User: How does this starting nanobody sit on its target, a 3-hydroxyacyl-[acyl-carrier-protein] dehydratase from Actinomycetes?

Target: MNDLSVRAVRAAVNVLVDTDPTAETPGSRTSLHITADEPCFEGHYPGFPILPGVCVIESVHRSALATHPERATVEHRLAAIETARFLQPVYPDDVITVDMSWQRRDGAWRCRAVVGNPRGESARVRLRYEPAESTP

Starting design: QVQLVESGGGLVQPGGSLRLSCAASGFTVSSYDMYWVRQAPGKGPEWLSHMSARSGTTKYTDSVKGRFTISRDNAKNTLYLQMNSLKPDDTAVYYCVAITPGFPSNFYWGQGTQVTVSS

The predicted pose of the binder on its target:
Amino acid sequence: MNDLSVRAVRAAVNVLVDTDPTAETPGSRTSLHITADEPCFEGHYPGFPILPGVCVIESVHRSALATHPERATVEHRLAAIETARFLQPVYPDDVITVDMSWQRRDGAWRCRAVVGNPRGESARVRLRYEPAESTP
Amino acid sequence: QVQLVESGGGLVQPGGSLRLSCAASGFTVSSYDMYWVRQAPGKGPEWLSHMSARSGTTKYTDSVKGRFTISRDNAKNTLYLQMNSLKPDDTAVYYCVAITPGFPSNFYWGQGTQVTVSS
């Protein structure tokens, strides 16, 4: 298990629209099928399973890494979770979409994500990515 | 308004122990999903532990399971992280995070407390 990432979400990231890094306002879109057997539902909540907010953030993070505008040229790390707001629950067996817009500022990339599900907008998440530190 | 203030960090030798505190105000600590998160230099955030609002169920990431314990003291409105058998790889800024269980809900986190594990 990769202990440096939240592994509560096993769903694969399906890239629907990949980022064009040459666009003035790059965007991307993914989907994830959140199956009922996700381990994250354990204890959250008994008899009333809802995808935890941290797992929504993880879904966005994995989507952002998969479509990061500079992923082909330099490794980036998540530097900050700037905001997260959860608007509707995500239930077992939902297919969620992650719509991302990217802005470069001060040597970092900021990702604004809107998470959707079949009933509407589930969350808004803002993440900041920075180049990984040089390795020896 | 919601505030989370972490404390209890510091310099400790490998194998040592520390207890981090997260004093909460503006809400009751038992009512929110509460987390401990750390971020090491040059690394992304790592979600270490969760205490669920509704059930009180605790979860741990594999790297800290058996060494770290999340707990709360409702009378003091404070969340704790007991850290034992500390390793140099545990060096990081540690954050307390709260997420409301209702909708709409918000993500809150504090300023962090530095833990350094070094000879």

Advisor: All structures and binding outcomes here are computed, not measured. Numbering is sequential along each chain, with no antibody scheme.

The binder's CDR1 and CDR2 meet a target loop: D33 hydrogen-bonds to the target's Y45, S52 and S55 to the backbone of G43, and K59 to the backbone of C40 and E42. CDR3 runs along a target strand, with S105 and F107 making backbone hydrogen bonds to F86 and A84, while F103 rests against the target's I50 and F86 through P89. Framework residue W47 covers the target's V6, V54 and I81.

User: Is a candidate with D33F and F107I predicted to improve on this design?

Advisor: No, it is predicted to be a large step backward. No reliable pose emerges. Phenylalanine cannot reproduce D33's hydrogen bond to the target's Y45, and isoleucine replaces a ring that lay against the target's I57, I81 and A84. Either mutation could be responsible. The start remains the working design.

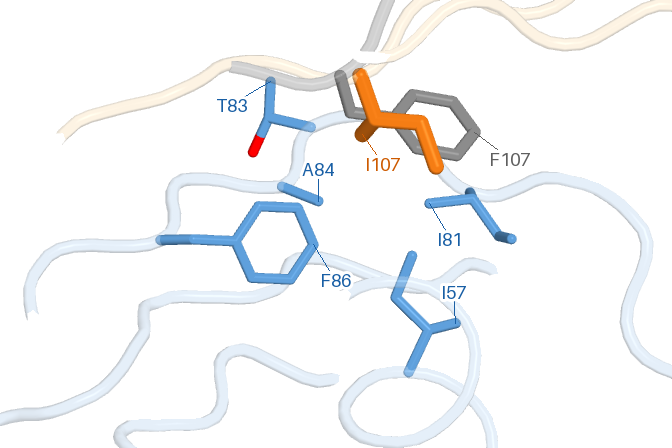
F107I is shown near the target's I57, I81, A84 and F86, with the old side chain gray, the new one orange and target residues blue. Here and below, any dashes link polar atoms that lie close in one sampled model; the text counts only contacts that most of the models share.

User: Were the binder to carry S52D, how would it fare?

Advisor: Likely worse than the working design. In CDR2, S52 bonds to the target's G43 backbone, whereas aspartate finds no steady partner. The binder's S55 also loses its hold on G43 and P46. A negative charge may sit poorly beside this loop, which carries the acidic E42. The mutation is dropped.

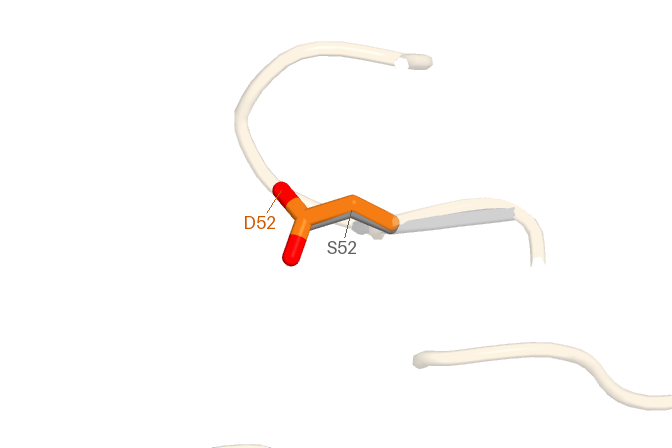
S52D is shown with the old binder laid onto the new pose, and no target residue is near enough to draw.

User: What's T57Y likely to do to binding?

Advisor: Likely enhance it. T57, in CDR2, only leans on the target's G43. Tyrosine keeps that contact, lies against E42 and hydrogen-bonds to it. Its longer reach and hydroxyl tip plausibly outweigh a lost contact between the binder's S55 and the target's P46. T57Y joins the working design.

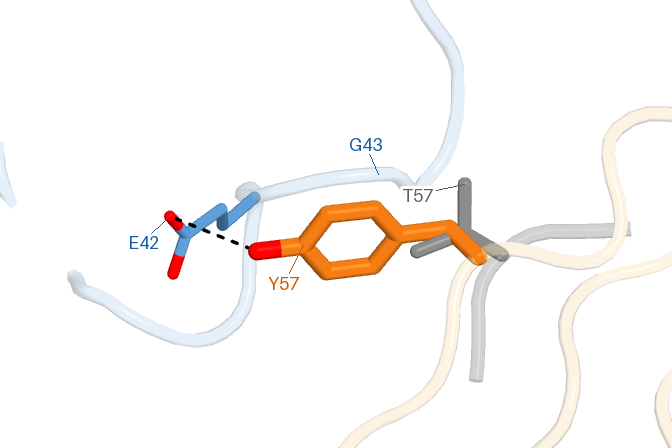
T57Y is shown with the target's E42 and G43.

User: Is S105E bad news for binding?

Advisor: Yes, predicted binding suffers. This CDR3 position keeps its backbone bond to the target's F86, and glutamate adds side-chain contact there, though the binder's K59 slips off E42. The contacts don't clearly explain the decline; a charge beside a nonpolar ring may be costly. S105 stays.

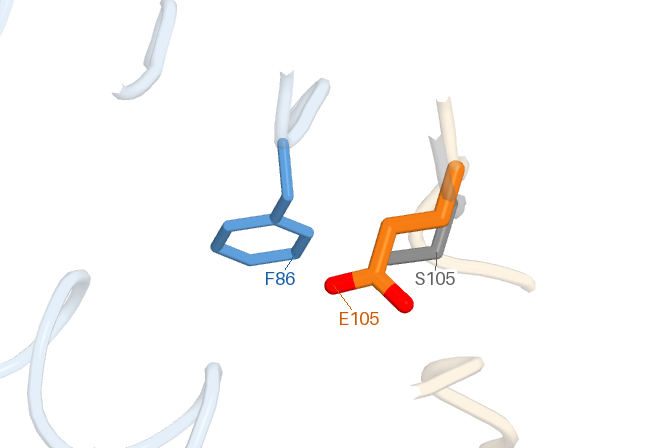
S105E is shown beside the target's F86.

User: Is F107N predicted to be an improvement on the working design?

Advisor: No, the predictions are roughly equal. Asparagine gives up the ring's packing against the target's I57 and A84 but hydrogen-bonds to the A84 backbone, while the binder's S105 settles against F86. These gains may offset the lost nonpolar contact. F107 is kept.

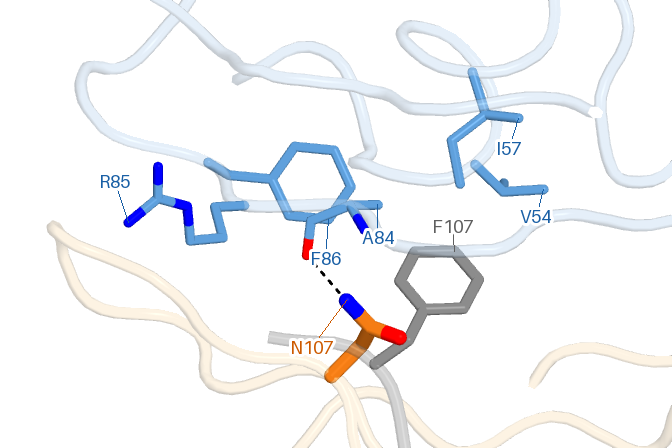
F107N is shown among the target's V54, I57, A84, R85 and F86.

User: How would the binder fare with S52T and A53P together?

Advisor: Likely better than the working design. T52 gives up serine's bond to the target's G43 and only grazes G43 and H44. Proline, however, lies against the target's Y45, which alanine hardly reached. Proline pairs well with aromatic rings and may stiffen CDR2, but neither mutation can be credited alone. Both are carried forward.

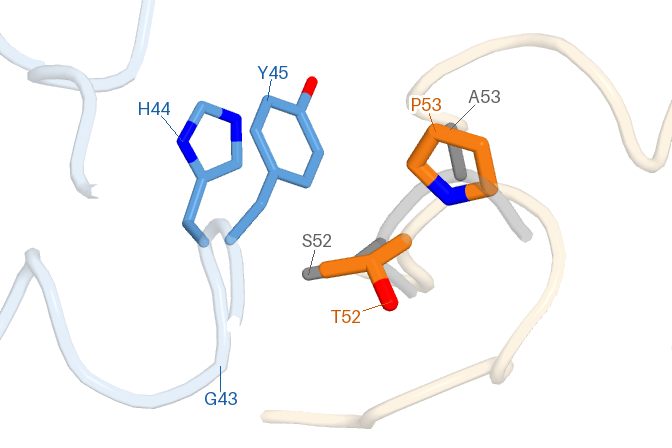
S52T and A53P are shown with the target's G43, H44 and Y45.

User: What's D33R likely to do to binding?

Advisor: Likely diminish it sharply. In the working design, D33 hydrogen-bonds to both H44 and Y45 of the target; with arginine, the model finds no convincing pose. A long, positive hydrogen-bond donor is probably a poor substitute for a short acceptor here. D33 stays.

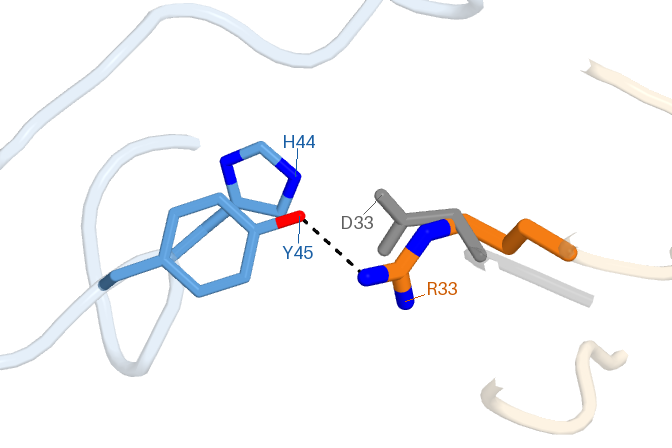
D33R is shown with the target's H44 and Y45.

User: Does N106T spell trouble for binding?

Advisor: No, predicted binding rises. N106, in CDR3, merely brushes the target's A84 and R85, while threonine hydrogen-bonds to the A84 backbone. Its branched shape also favors an extended chain, which may suit this strand. Elsewhere, the binder's D33 gains packing with Y45 and F107 with V54, while K59 loses it with E42 and P104 with L87. N106T enters the working design.

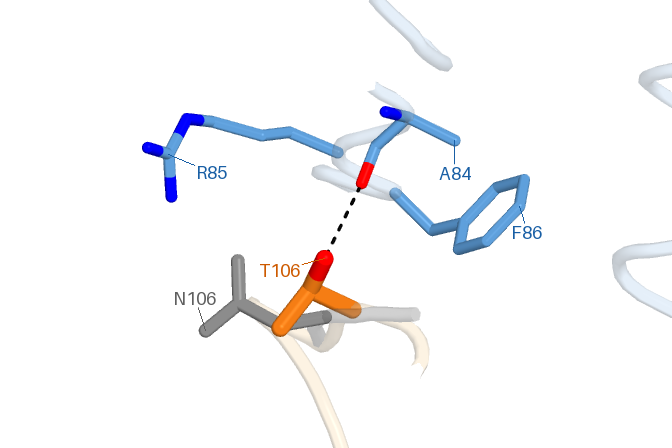
N106T is shown alongside the target's A84, R85 and F86.

User: Are D33L and F103K together predicted to be an improvement?

Advisor: No, the prediction is a large step backward. The candidate has no dependable pose. Leucine cannot make D33's bonds to the target's H44 and Y45, and lysine brings charge to the mostly nonpolar patch from I50 and F86 through P89 that F103 covers. Their effects cannot be separated, and neither is kept.

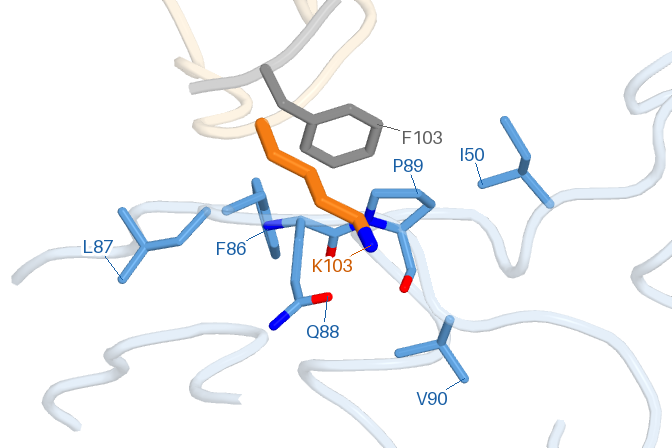
F103K is shown near the target's I50 and F86 through V90, with the variant laid onto the earlier design's pose.

User: Were the binder to carry K59N, how would it compare?

Advisor: Likely far worse than the working design. Lysine reaches from CDR2 to the target's C40 backbone. The shorter asparagine loses that bond and rests on V6 and R7 instead, while the binder's W47 picks up the target's L4 and S5. These new contacts evidently don't compensate, suggesting that lysine's reach matters. K59 stays.

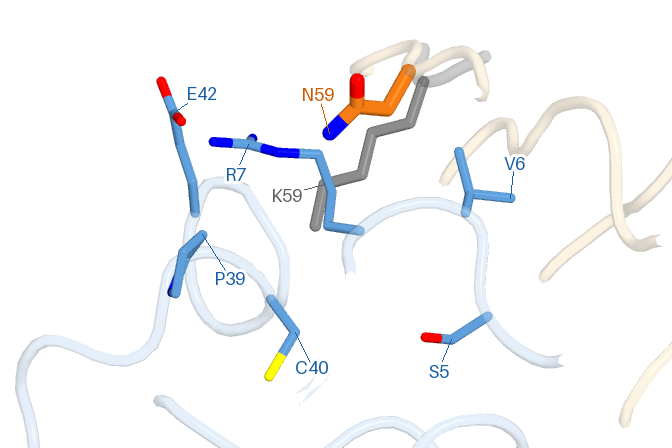
K59N is shown with the target's S5, V6, R7, P39, C40 and E42.

User: What are P53I and F103V likely to do to binding?

Advisor: Likely diminish it greatly. No trustworthy pose results. Isoleucine removes the proline ring lying on the target's Y45, and valine is probably too small to span F103's patch from I50 to P89. Keeping both sites nonpolar is not enough, though the blame cannot be divided. Both mutations are dropped.

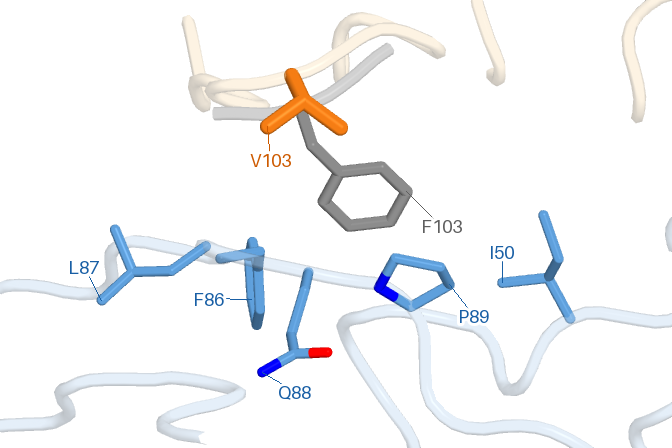
F103V is shown near the target's I50 and F86 through P89, with the variant laid onto the earlier design's pose.

User: Is I99V with F107N bad news for binding?

Advisor: Yes, predicted binding suffers heavily. The model cannot place this candidate with confidence. In CDR3, I99 touches the target's F86, and F107 now covers V54, I57, A84 and F86. F107N alone was neutral in an earlier design, so the cause could be I99V, the changed background, or shrinking both side chains around F86 at once. The working design is unchanged.

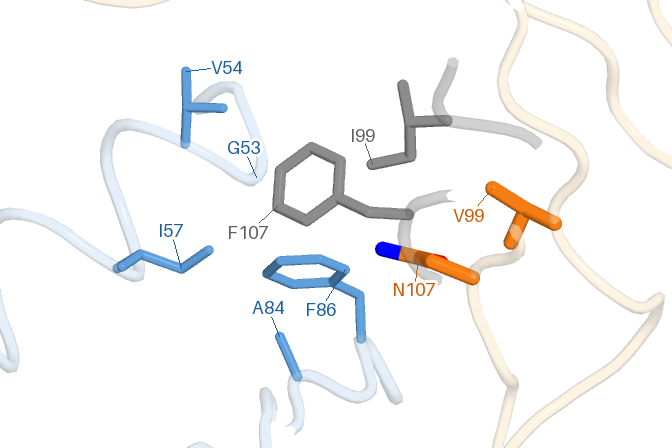
F107N and I99V are shown with the target's G53, V54, I57, A84 and F86.

User: Is T52N predicted to improve on the working design?

Advisor: No, it is predicted to be a step backward. Asparagine restores a bond to the target's G43 backbone, where threonine makes only glancing contact, but the binder's D33 stops packing against Y45. Since aspartate also fared worse, a compact hydroxyl side chain may fit here best, with or without that bond. T52 stays.

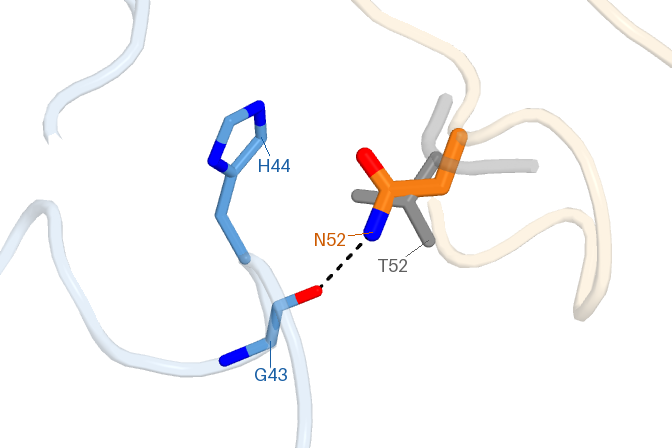
T52N is shown with the target's G43 and H44.

User: How would the binder fare carrying F107L?

Advisor: Likely on par with the working design. Leucine keeps contact with the target's A84 but not V54, I57 or F86, and the binder's D33 loses its packing on Y45. The contacts don't explain why this costs so little, but as with F107N alone, the ring appears dispensable. F107 is retained.

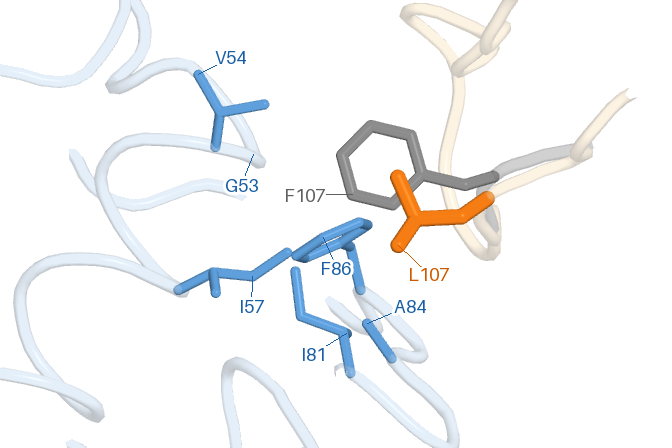
F107L is shown among the target's V54, I57, I81, A84 and F86.

User: What's F103L likely to do to binding?

Advisor: Likely diminish it severely. Phenylalanine spans the target's I50, F86, L87, Q88 and P89, while leucine holds only P89. The binder's Y57 also loses its bond to E42, and D33 its packing on Y45. New contacts from F107 to the target's A84 and W109 to I81 don't make up for this. The patch seems to need a broad, flat ring, so F103 stays.

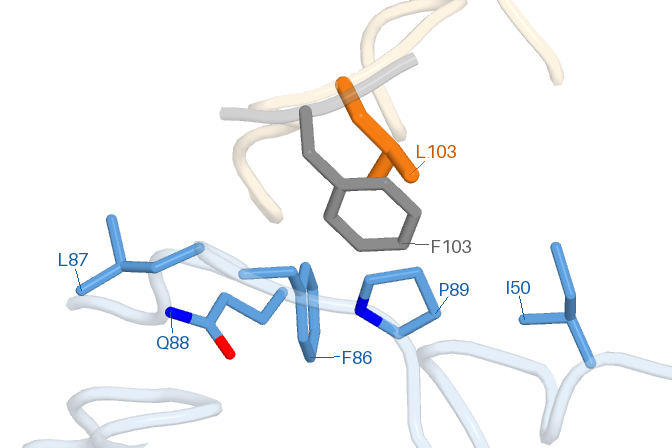
F103L is shown with the target's I50 and F86 through P89.

User: Is D33G bad news for binding?

Advisor: Yes, predicted binding falls steeply. Glycine makes no steady contact, forfeiting the bonds to the target's H44 and Y45. The binder's Y35 also leaves V6, though K59 regains E42. Glycine adds neither bulk nor charge, so aspartate's own interactions probably matter, though extra loop flexibility could contribute. D33 stays.

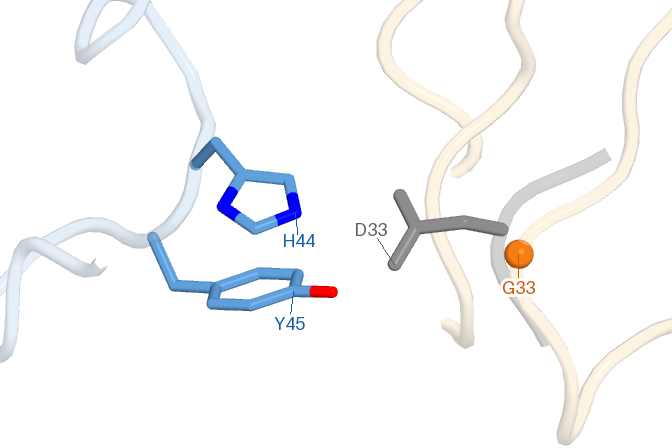
D33G is shown with the target's H44 and Y45.

User: Which design comes out best overall?

Advisor: The one carrying S52T, A53P, T57Y and N106T. It is predicted to bind far better than the start, with a confidently modelled interface.

Final design: QVQLVESGGGLVQPGGSLRLSCAASGFTVSSYDMYWVRQAPGKGPEWLSHMTPRSGYTKYTDSVKGRFTISRDNAKNTLYLQMNSLKPDDTAVYYCVAITPGFPSTFYWGQGTQVTVSS

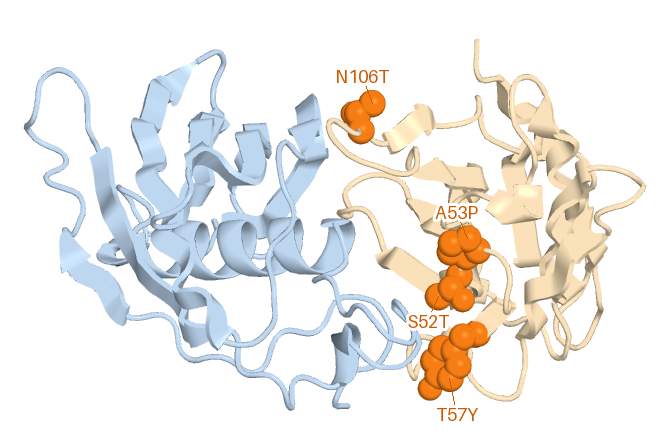
The final complex is shown with the target pale blue, the binder pale orange and the side chains that differ from the start as orange spheres.

User: What does this target want from a binder?

Advisor: Along the target's C40 to Y45 stretch, the predictions favor aspartate at binder position 33 for H44 and Y45, lysine at 59 reaching the C40 backbone, and tyrosine at 57 for E42. They favor T52 and P53 as a pair, with the proline against Y45.

In CDR3, they favor phenylalanine at 103 across the target's I50 and F86 through P89, with S105 and T106 bonding to the backbone of F86 and A84. Position 107 tolerates leucine or asparagine as single mutations. The binder's Y35 and W47 cover the target's V6 and V54, though neither is varied here.

The predictions argue against replacing D33, shrinking F103 or K59, placing aspartate or asparagine at 52 or glutamate at 105, and trimming I99 and F107 together. On this surface, an added contact helps little if it comes at the expense of an existing anchor.